Target, an RNA-binding protein from Burkholderiales: MSRLLLTNIEPNTADDEVRALLEKYGLPPCDVIEQVPGDGTRPSVVMTFDDIDPDTLHKYAERIHHMFWKGRELTAQVLSDRFS

Starting nanobody (VHH): EVQLVESGGGLVQPGGSLRLSCAASGFTFGKLAMGWFRQAPGQEREFVALIIILVGWTDYSDSAKGRFTISRDNAKNTVYLQMNSLKPEDTGVYFCAAEILFREDPSEPNKLYWGQGTQVTVSS

Predicted structure:
Amino acid sequence: MSRLLLTNIEPNTADDEVRALLEKYGLPPCDVIEQVPGDGTRPSVVMTFDDIDPDTLHKYAERIHHMFWKGRELTAQVLSDRFS
Amino acid sequence: EVQLVESGGGLVQPGGSLRLSCAASGFTFGKLAMGWFRQAPGQEREFVALIIILVGWTDYSDSAKGRFTISRDNAKNTVYLQMNSLKPEDTGVYFCAAEILFREDPSEPNKLYWGQGTQVTVSS
């Protein structure tokens, strides 16, 4: 199990839009999405991938890290599976 | 190098409370994910709680949910574990752990940093 933190998302982005982003750029589908709104101006999502190791997920995350999506530059960061 | 210093362990009766602290240094606090693990004698170290410092997102083990709360104080570069309704099964050494989320060289292996541990004993 590994987790991906996606930050600086356009406000009011739906979970389905995030899942569509993953599919469009060839990332595997995530098993869980959790919204982290913060103060609402730069929301984040935490995505859980049950069957992917962190090194493999990191290679996929590079496809979207620093990408401009919906007018914002995203960051994509992988958590170790040791926090599980 | 990230350095972690735990404190707040001790002896407490069942049903009691303790608050553990973990002060982090040697790296930008906001770029860390931090959490707590525990280890009873003869057992493997097990996950207790996680917080992503930048965004405040938290996760808990099944045994911790509803009883333990992880939190952060960005001004003190410190993470807390508030433990309520303690049970003898919670006895063990509690270790703070950290991971750098915003690595400058993403090709480098990710590393988990550990504190020294603090003893928690729940005994009638």

The site comprised a strand surface of the target (Arg3, Leu5, Glu34, Val36, Val46, Gln77), a helix bearing His58, and the C-terminal loop from Leu79 to Ser84. The binder's CDR2 lay mainly on the strands, CDR3 reached the helix and loop, and framework residues Phe37 and Phe47 helped surround target Phe83. Numbering is sequential along each chain and follows no antibody scheme. All structures and binding outcomes are computational estimates, and none was measured.

## Variant 1

The CDR2 edits L50N and L54V were predicted to be very harmful. Binder Leu50 had rested against target Phe83, whereas Leu54 only grazed target Thr7. No reliable pose emerged, so the new contacts were unknown, but a polar amide probably suited the phenyl ring poorly. The starting sequence remained the working design.

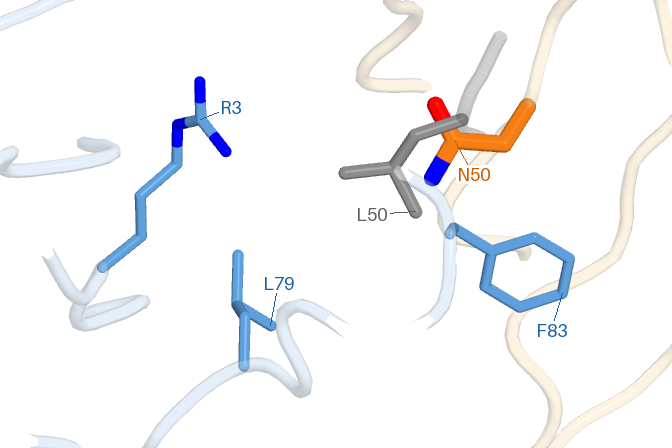
L50N is shown with the old side chain in gray, the new one in orange, and target Arg3, Leu79 and Phe83 in blue. Throughout, dashed lines are the polar contacts of just the one model drawn; some don't hold up in repeat predictions, and the text doesn't count them.

## Variant 2

With V55Y in CDR2 and F102I in CDR3, computed binding went down sharply. Binder Val55 had touched target Leu5 and Val36, and Phe102 had met target Gln77. The variant could not be placed with confidence. Tyrosine may have crowded the strands, or the ring at position 102 may have been missed.

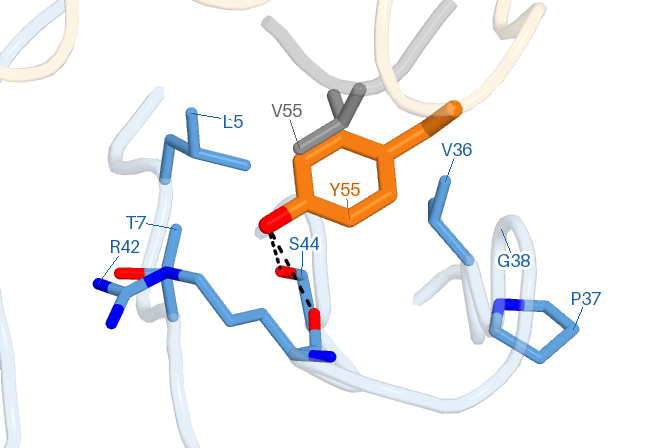
V55Y is shown near target Leu5, Thr7, Val36 and Ser44.

## Variant 3

R103Y and P106N, both in CDR3, were predicted to be helpful and entered the working design. Binder Arg103 had hydrogen-bonded to target His58, and Tyr103 lay against that residue instead. Binder Pro106 had also touched the histidine and made a backbone hydrogen bond to it, while Asn106 found no lasting partner. Contact between the two rings may have offset the lost bonds, although neither edit was tested alone.

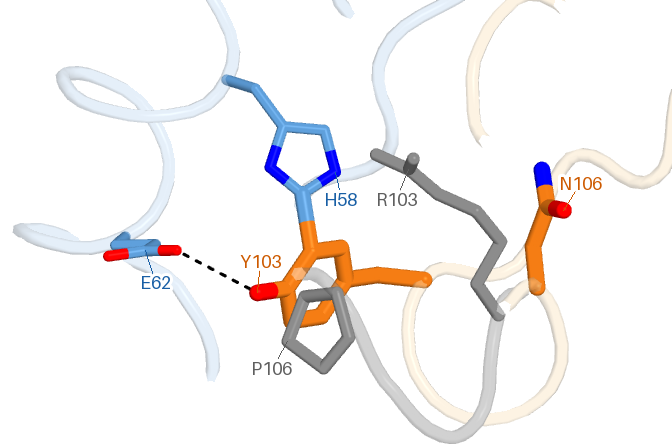
R103Y and P106N are shown with target His58 and Glu62.

## Variant 4

Combining L50Y in CDR2 with L101M in CDR3 was predicted to be harmless but gave no advantage, so the working design was kept. Binder Tyr50 retained the contact with target Phe83. Met101 traded leucine's packing against target Gln77 and Leu79 for a backbone hydrogen bond to the glutamine. The binder also shifted, which may have made room for the tyrosine.

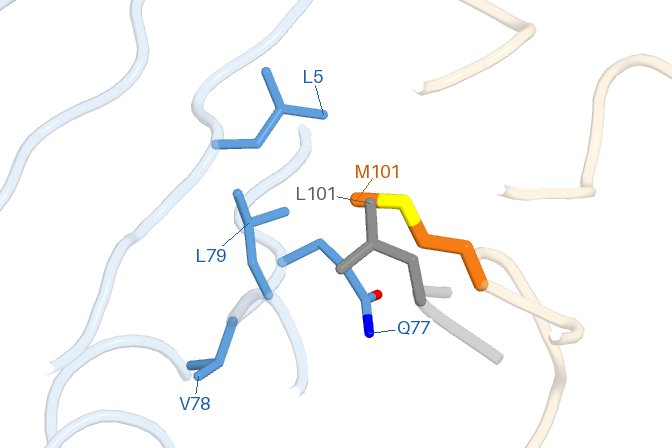
L101M is shown with target Leu5, Gln77, Val78 and Leu79.

## Variant 5

Two tryptophans in CDR2, L50W and D59W, were predicted to destabilize the complex severely. Binder Asp59 had formed a salt bridge with target Arg3, which an indole cannot replace. Both new rings met target Phe83, the pose moved, and binder Glu99 lost its bond to the backbone of target Ser80. Lost charge pairing and crowding were both plausible causes.

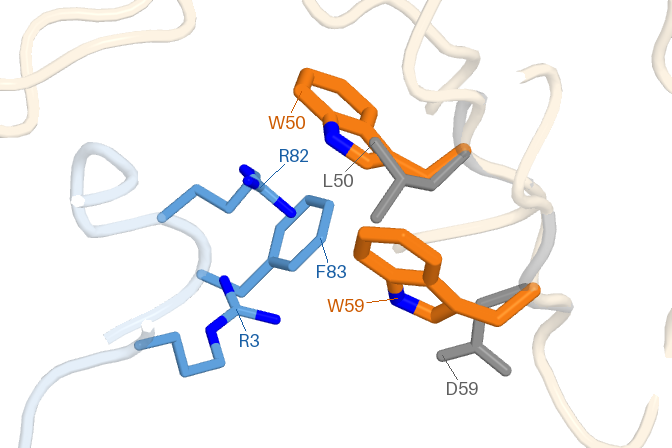
D59W and L50W are shown with target Arg3, Arg82 and Phe83, with the old binder laid onto the new pose.

## Variant 6

The variant carrying L101Y and E104H in CDR3 was inferior by the score. Binder Leu101 had fitted against target Gln77 and Leu79, but Tyr101 only brushed the glutamine. His104 touched target His65 without the hydrogen bond that Glu104 had made. New contacts elsewhere, including a backbone bond from binder Asn110 to target Arg82, apparently did not compensate.

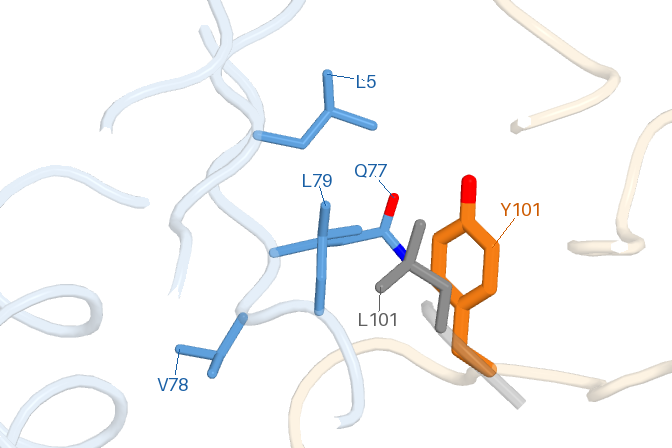
L101Y is shown beside target Gln77, Val78 and Leu79.

## Variant 7

Computed binding fell steeply with the CDR3 edits E99R and E104L. Binder Arg99 still hydrogen-bonded to target Ser80, though no longer to its backbone. Leu104 gave up the bond to target His65 and lay along that helix. The pose shifted, taking binder Phe47 off target Phe83 and Ser84, which suggested a disturbed fit around the C-terminal loop.

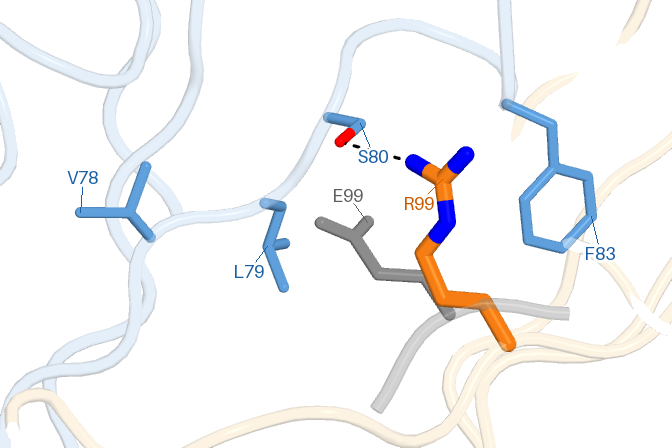
E99R is shown with target Val78, Leu79, Ser80 and Phe83.

## Variant 8

E99Q and N106P in CDR3 were predicted to stabilize the complex, and both were carried forward. Binder Gln99 kept the hydrogen bond to the backbone of target Ser80, added one to the backbone of target Val78, and reached target Phe83. Unlike a carboxylate, an amide can donate as well as accept hydrogen bonds, which probably suited this exposed main chain. The restored Pro106 only skimmed target His58, but may have stiffened CDR3, where Asn110 now bonded to target Asp81.

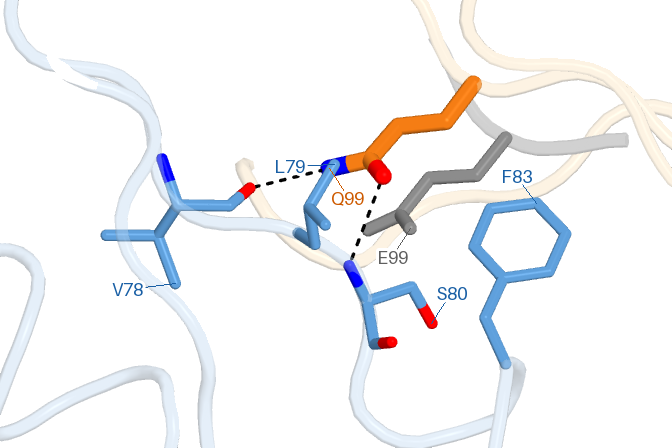
E99Q is shown alongside target Val78, Leu79, Ser80 and Phe83.

## Variant 9

A33M in CDR1 with L50Y in CDR2 was far inferior by the score. Binder Ala33 had scarcely reached target Leu79 and Phe83, whereas Met33 and Tyr50 both pressed on the phenylalanine. Binder Gln99 lost its bond to target Val78. Since Tyr50 was tolerated in variant 4, the combined bulk may have been the difficulty.

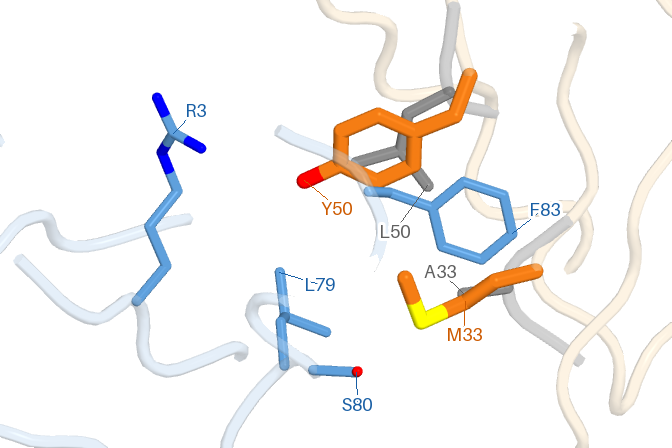
L50Y and A33M are shown with target Arg3, Leu79, Ser80 and Phe83.

## Variant 10

Pairing I52V in CDR2 with Q99E in CDR3 was predicted to be strongly harmful. The shorter binder Val52 kept target Leu79 but lost target Leu5. Glu99 bonded to target Ser80 and formed a salt bridge with target Arg82, yet lacked both of glutamine's bonds to the target backbone. The new charge pair seemed a poor substitute for them.

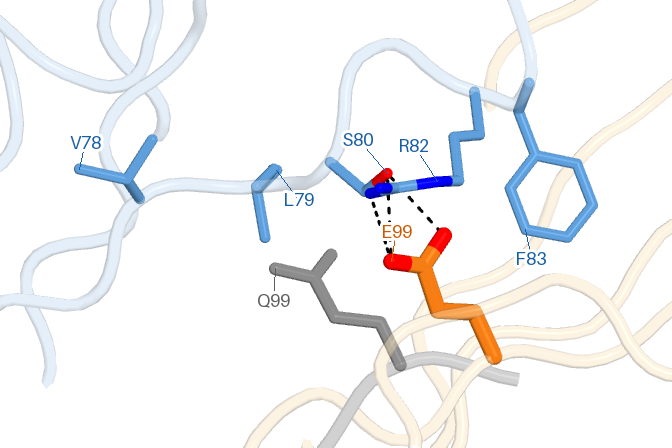
Q99E is shown with target Val78, Ser80, Arg82 and Phe83.

## Variant 11

After P106V and L112W in CDR3, computed binding dropped greatly. Binder Val106 lost proline's light touch on target His58. Leu112 had spanned target Ser80, Arg82 and Phe83, while Trp112 engaged only the serine, albeit with a hydrogen bond to its backbone. Binder Phe37 and Phe47 also lost contacts with this loop, so the indole may have been too large.

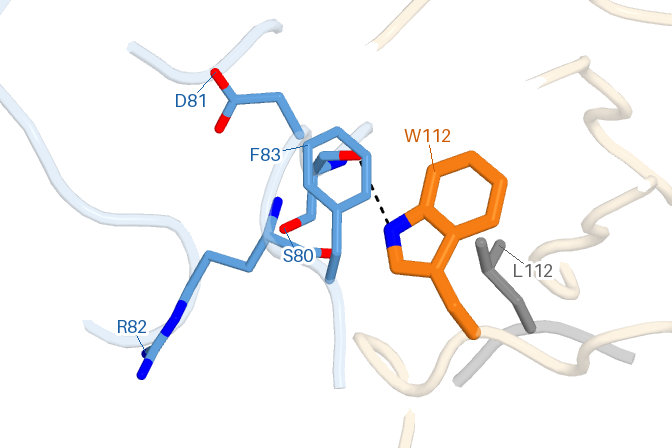
L112W is shown with target Ser80, Asp81, Arg82 and Phe83.

## Variant 12

W57L in CDR2 and L101S in CDR3 were predicted to be harmful. Binder Trp57 had covered target Arg3, Glu34, Val36 and Val46 and hydrogen-bonded to the glutamate. Leu57 reached only target Glu34 and Val46, without that bond. Ser101 exchanged packing for a hydrogen bond at target Gln77, which apparently could not make up for the reduced coverage of the strands.

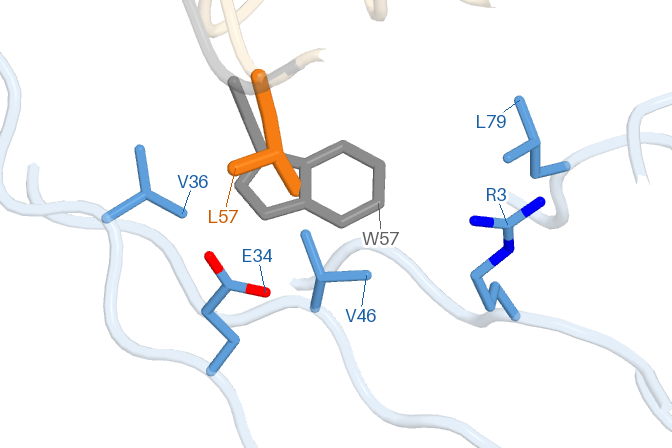
W57L is shown with target Arg3, Glu34, Val36 and Val46.

## Variant 13

A large destabilization was predicted for M34W in CDR1 with Q99L in CDR3. Binder Met34 had made only marginal contact with target Phe83, while Gln99 had held the backbone of target Val78 and Ser80. No dependable pose was obtained. Leucine's side chain cannot make those hydrogen bonds, and tryptophan might also have strained the nanobody's own fold.

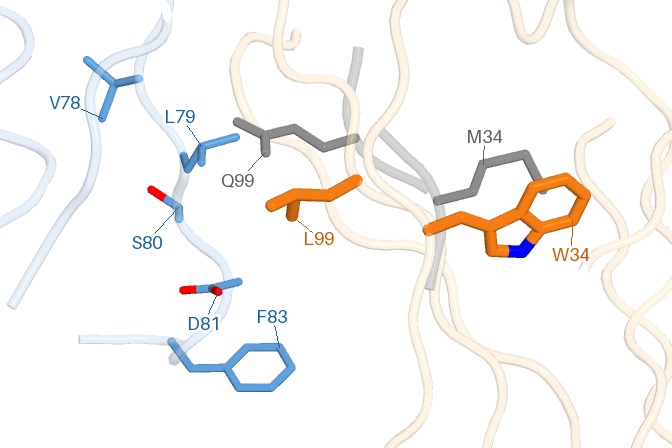
Q99L and M34W are shown with target Val78, Leu79, Ser80 and Phe83.

## Variant 14

The CDR2 pair W57N and D59E sent computed binding far down. Of tryptophan's partners, binder Asn57 retained only target Val36. Glu59 preserved the salt bridge with target Arg3, but its longer side chain brought negative charge close to target Glu34. Lost packing and charge repulsion may both have contributed.

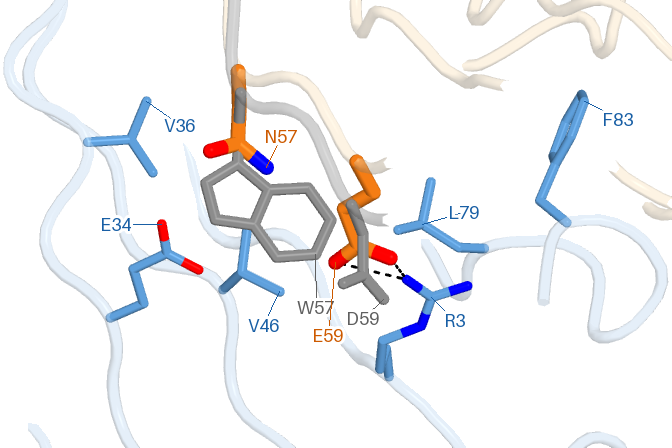
W57N and D59E are shown with target Arg3, Glu34, Val36 and Val46.

## Variant 15

By the score, W57I in CDR2 with Q99H in CDR3 was greatly inferior. The modelled complex was too uncertain for contacts to be assigned. The edits removed both the indole that covered the target's strands and the amide that bonded to its backbone, probably weakening two anchors at once.

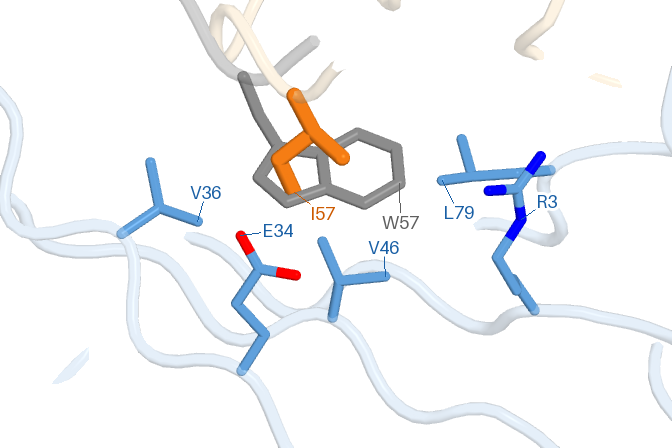
W57I is shown near target Arg3, Glu34, Val36 and Val46.

## Variant 16

V55M and W57N in CDR2 were predicted to do substantial harm. Binder Met55 extended beyond valine's partner, target Val36, to target Leu5, Thr7 and Ser44. Asn57 again touched only target Val36 and made no bond to target Glu34. Broader contact nearby did not appear to replace the tryptophan.

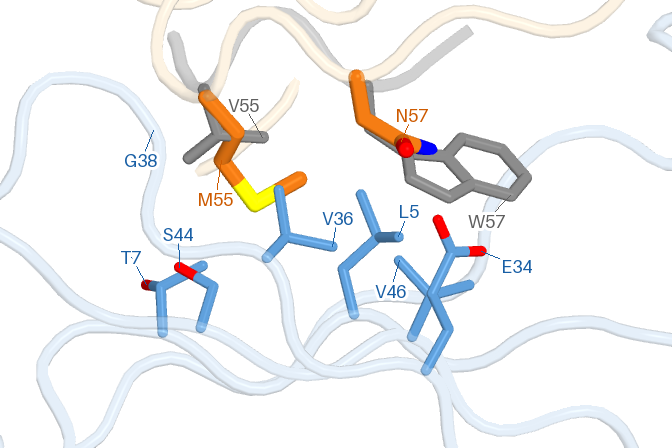
V55M and W57N are shown with target Leu5, Thr7, Glu34, Val36 and Ser44.

## Variant 17

Computed binding was essentially unchanged by I52V in CDR2 and L101V in CDR3, and the pair was not adopted. Binder Val52 lost target Leu5, which binder Phe102 picked up, and Val101 touched target Leu79 as well as Gln77. Binder Asn110 lost its bonds to target Ser80 and Asp81, so gains and losses may have cancelled. The tolerance of Val52 here pointed to Q99E as the likelier cause of the decline in variant 10.

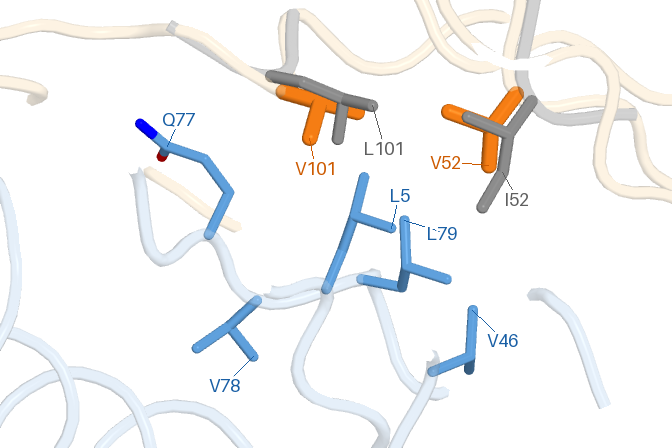
L101V and I52V are shown with target Leu5, Gln77 and Leu79.

## Variant 18

I52V in CDR2 with Y103R in CDR3 was superior by the score and became the working design. Binder Val52 again kept target Leu79 and lost target Leu5. Tyr103 had lain against target His58 and Gln77 and bonded to the backbone of target Val78, whereas Arg103 had no persistent partner. These contacts did not explain the improvement.

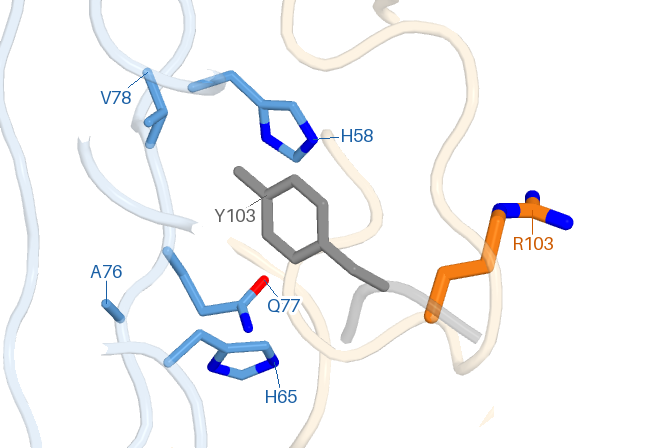
Y103R is shown with target His58, His65, Gln77 and Val78.

## Variant 19

M34L in CDR1 and L112M in CDR3 were predicted to destabilize the complex. Binder Leu34, like the methionine before it, hardly reached target Phe83. Met112 kept leucine's contact with that ring but lost target Arg82, suggesting that the branched side chain fitted the loop better.

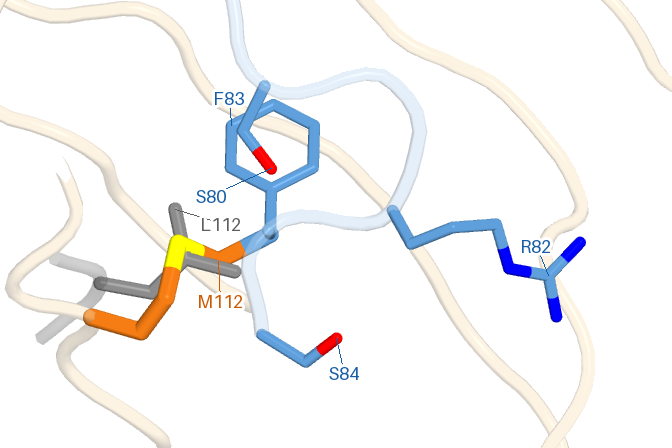
L112M is shown with target Ser80, Arg82, Phe83 and Ser84.

## Final design

Variant 18 ranked highest overall: EVQLVESGGGLVQPGGSLRLSCAASGFTFGKLAMGWFRQAPGQEREFVALIVILVGWTDYSDSAKGRFTISRDNAKNTVYLQMNSLKPEDTGVYFCAAQILFREDPSEPNKLYWGQGTQVTVSS

Its computed binding was far above that of the starting design, and its interface was predicted with confidence. Because both edits of variant 3 were later reversed, it differed from the start only by I52V and E99Q.

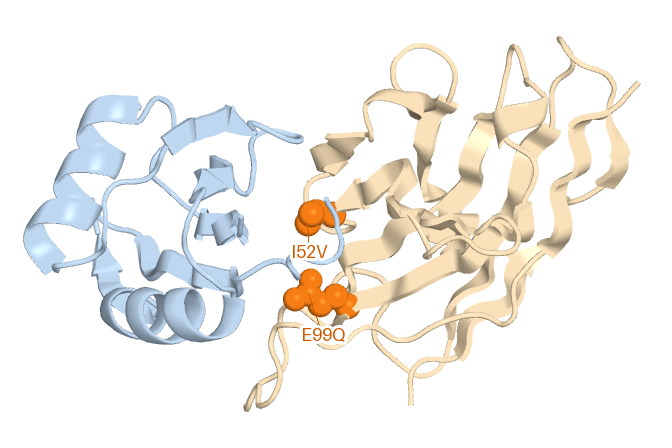
The final complex is shown with the target in pale blue, the binder in pale orange, and side chains that differ from the start as orange spheres.

## What the predictions favored

On the target's strands, the predictions favored tryptophan at binder position 57, covering target Arg3, Val36 and Val46 and bonding to target Glu34, beside a short acidic residue, Asp59, paired with target Arg3. At binder position 99 they favored glutamine, whose neutral amide matched the backbone of target Val78 and Ser80. Target Phe83 was best surrounded by the hydrophobic binder residues Phe37, Phe47, Leu50 and Leu112, while binder Asn110 bonded to target Ser80 and Asp81. Modest aliphatic side chains at binder positions 52 and 101 suited target Leu79.

The changes to avoid, by these predictions, were shrinking binder Trp57, replacing Gln99 or Leu112, placing negative charge near target Glu34, and adding several bulky groups around target Phe83. Because edits always came in pairs, these preferences remained inferences, and extra contacts alone did not ensure better computed binding.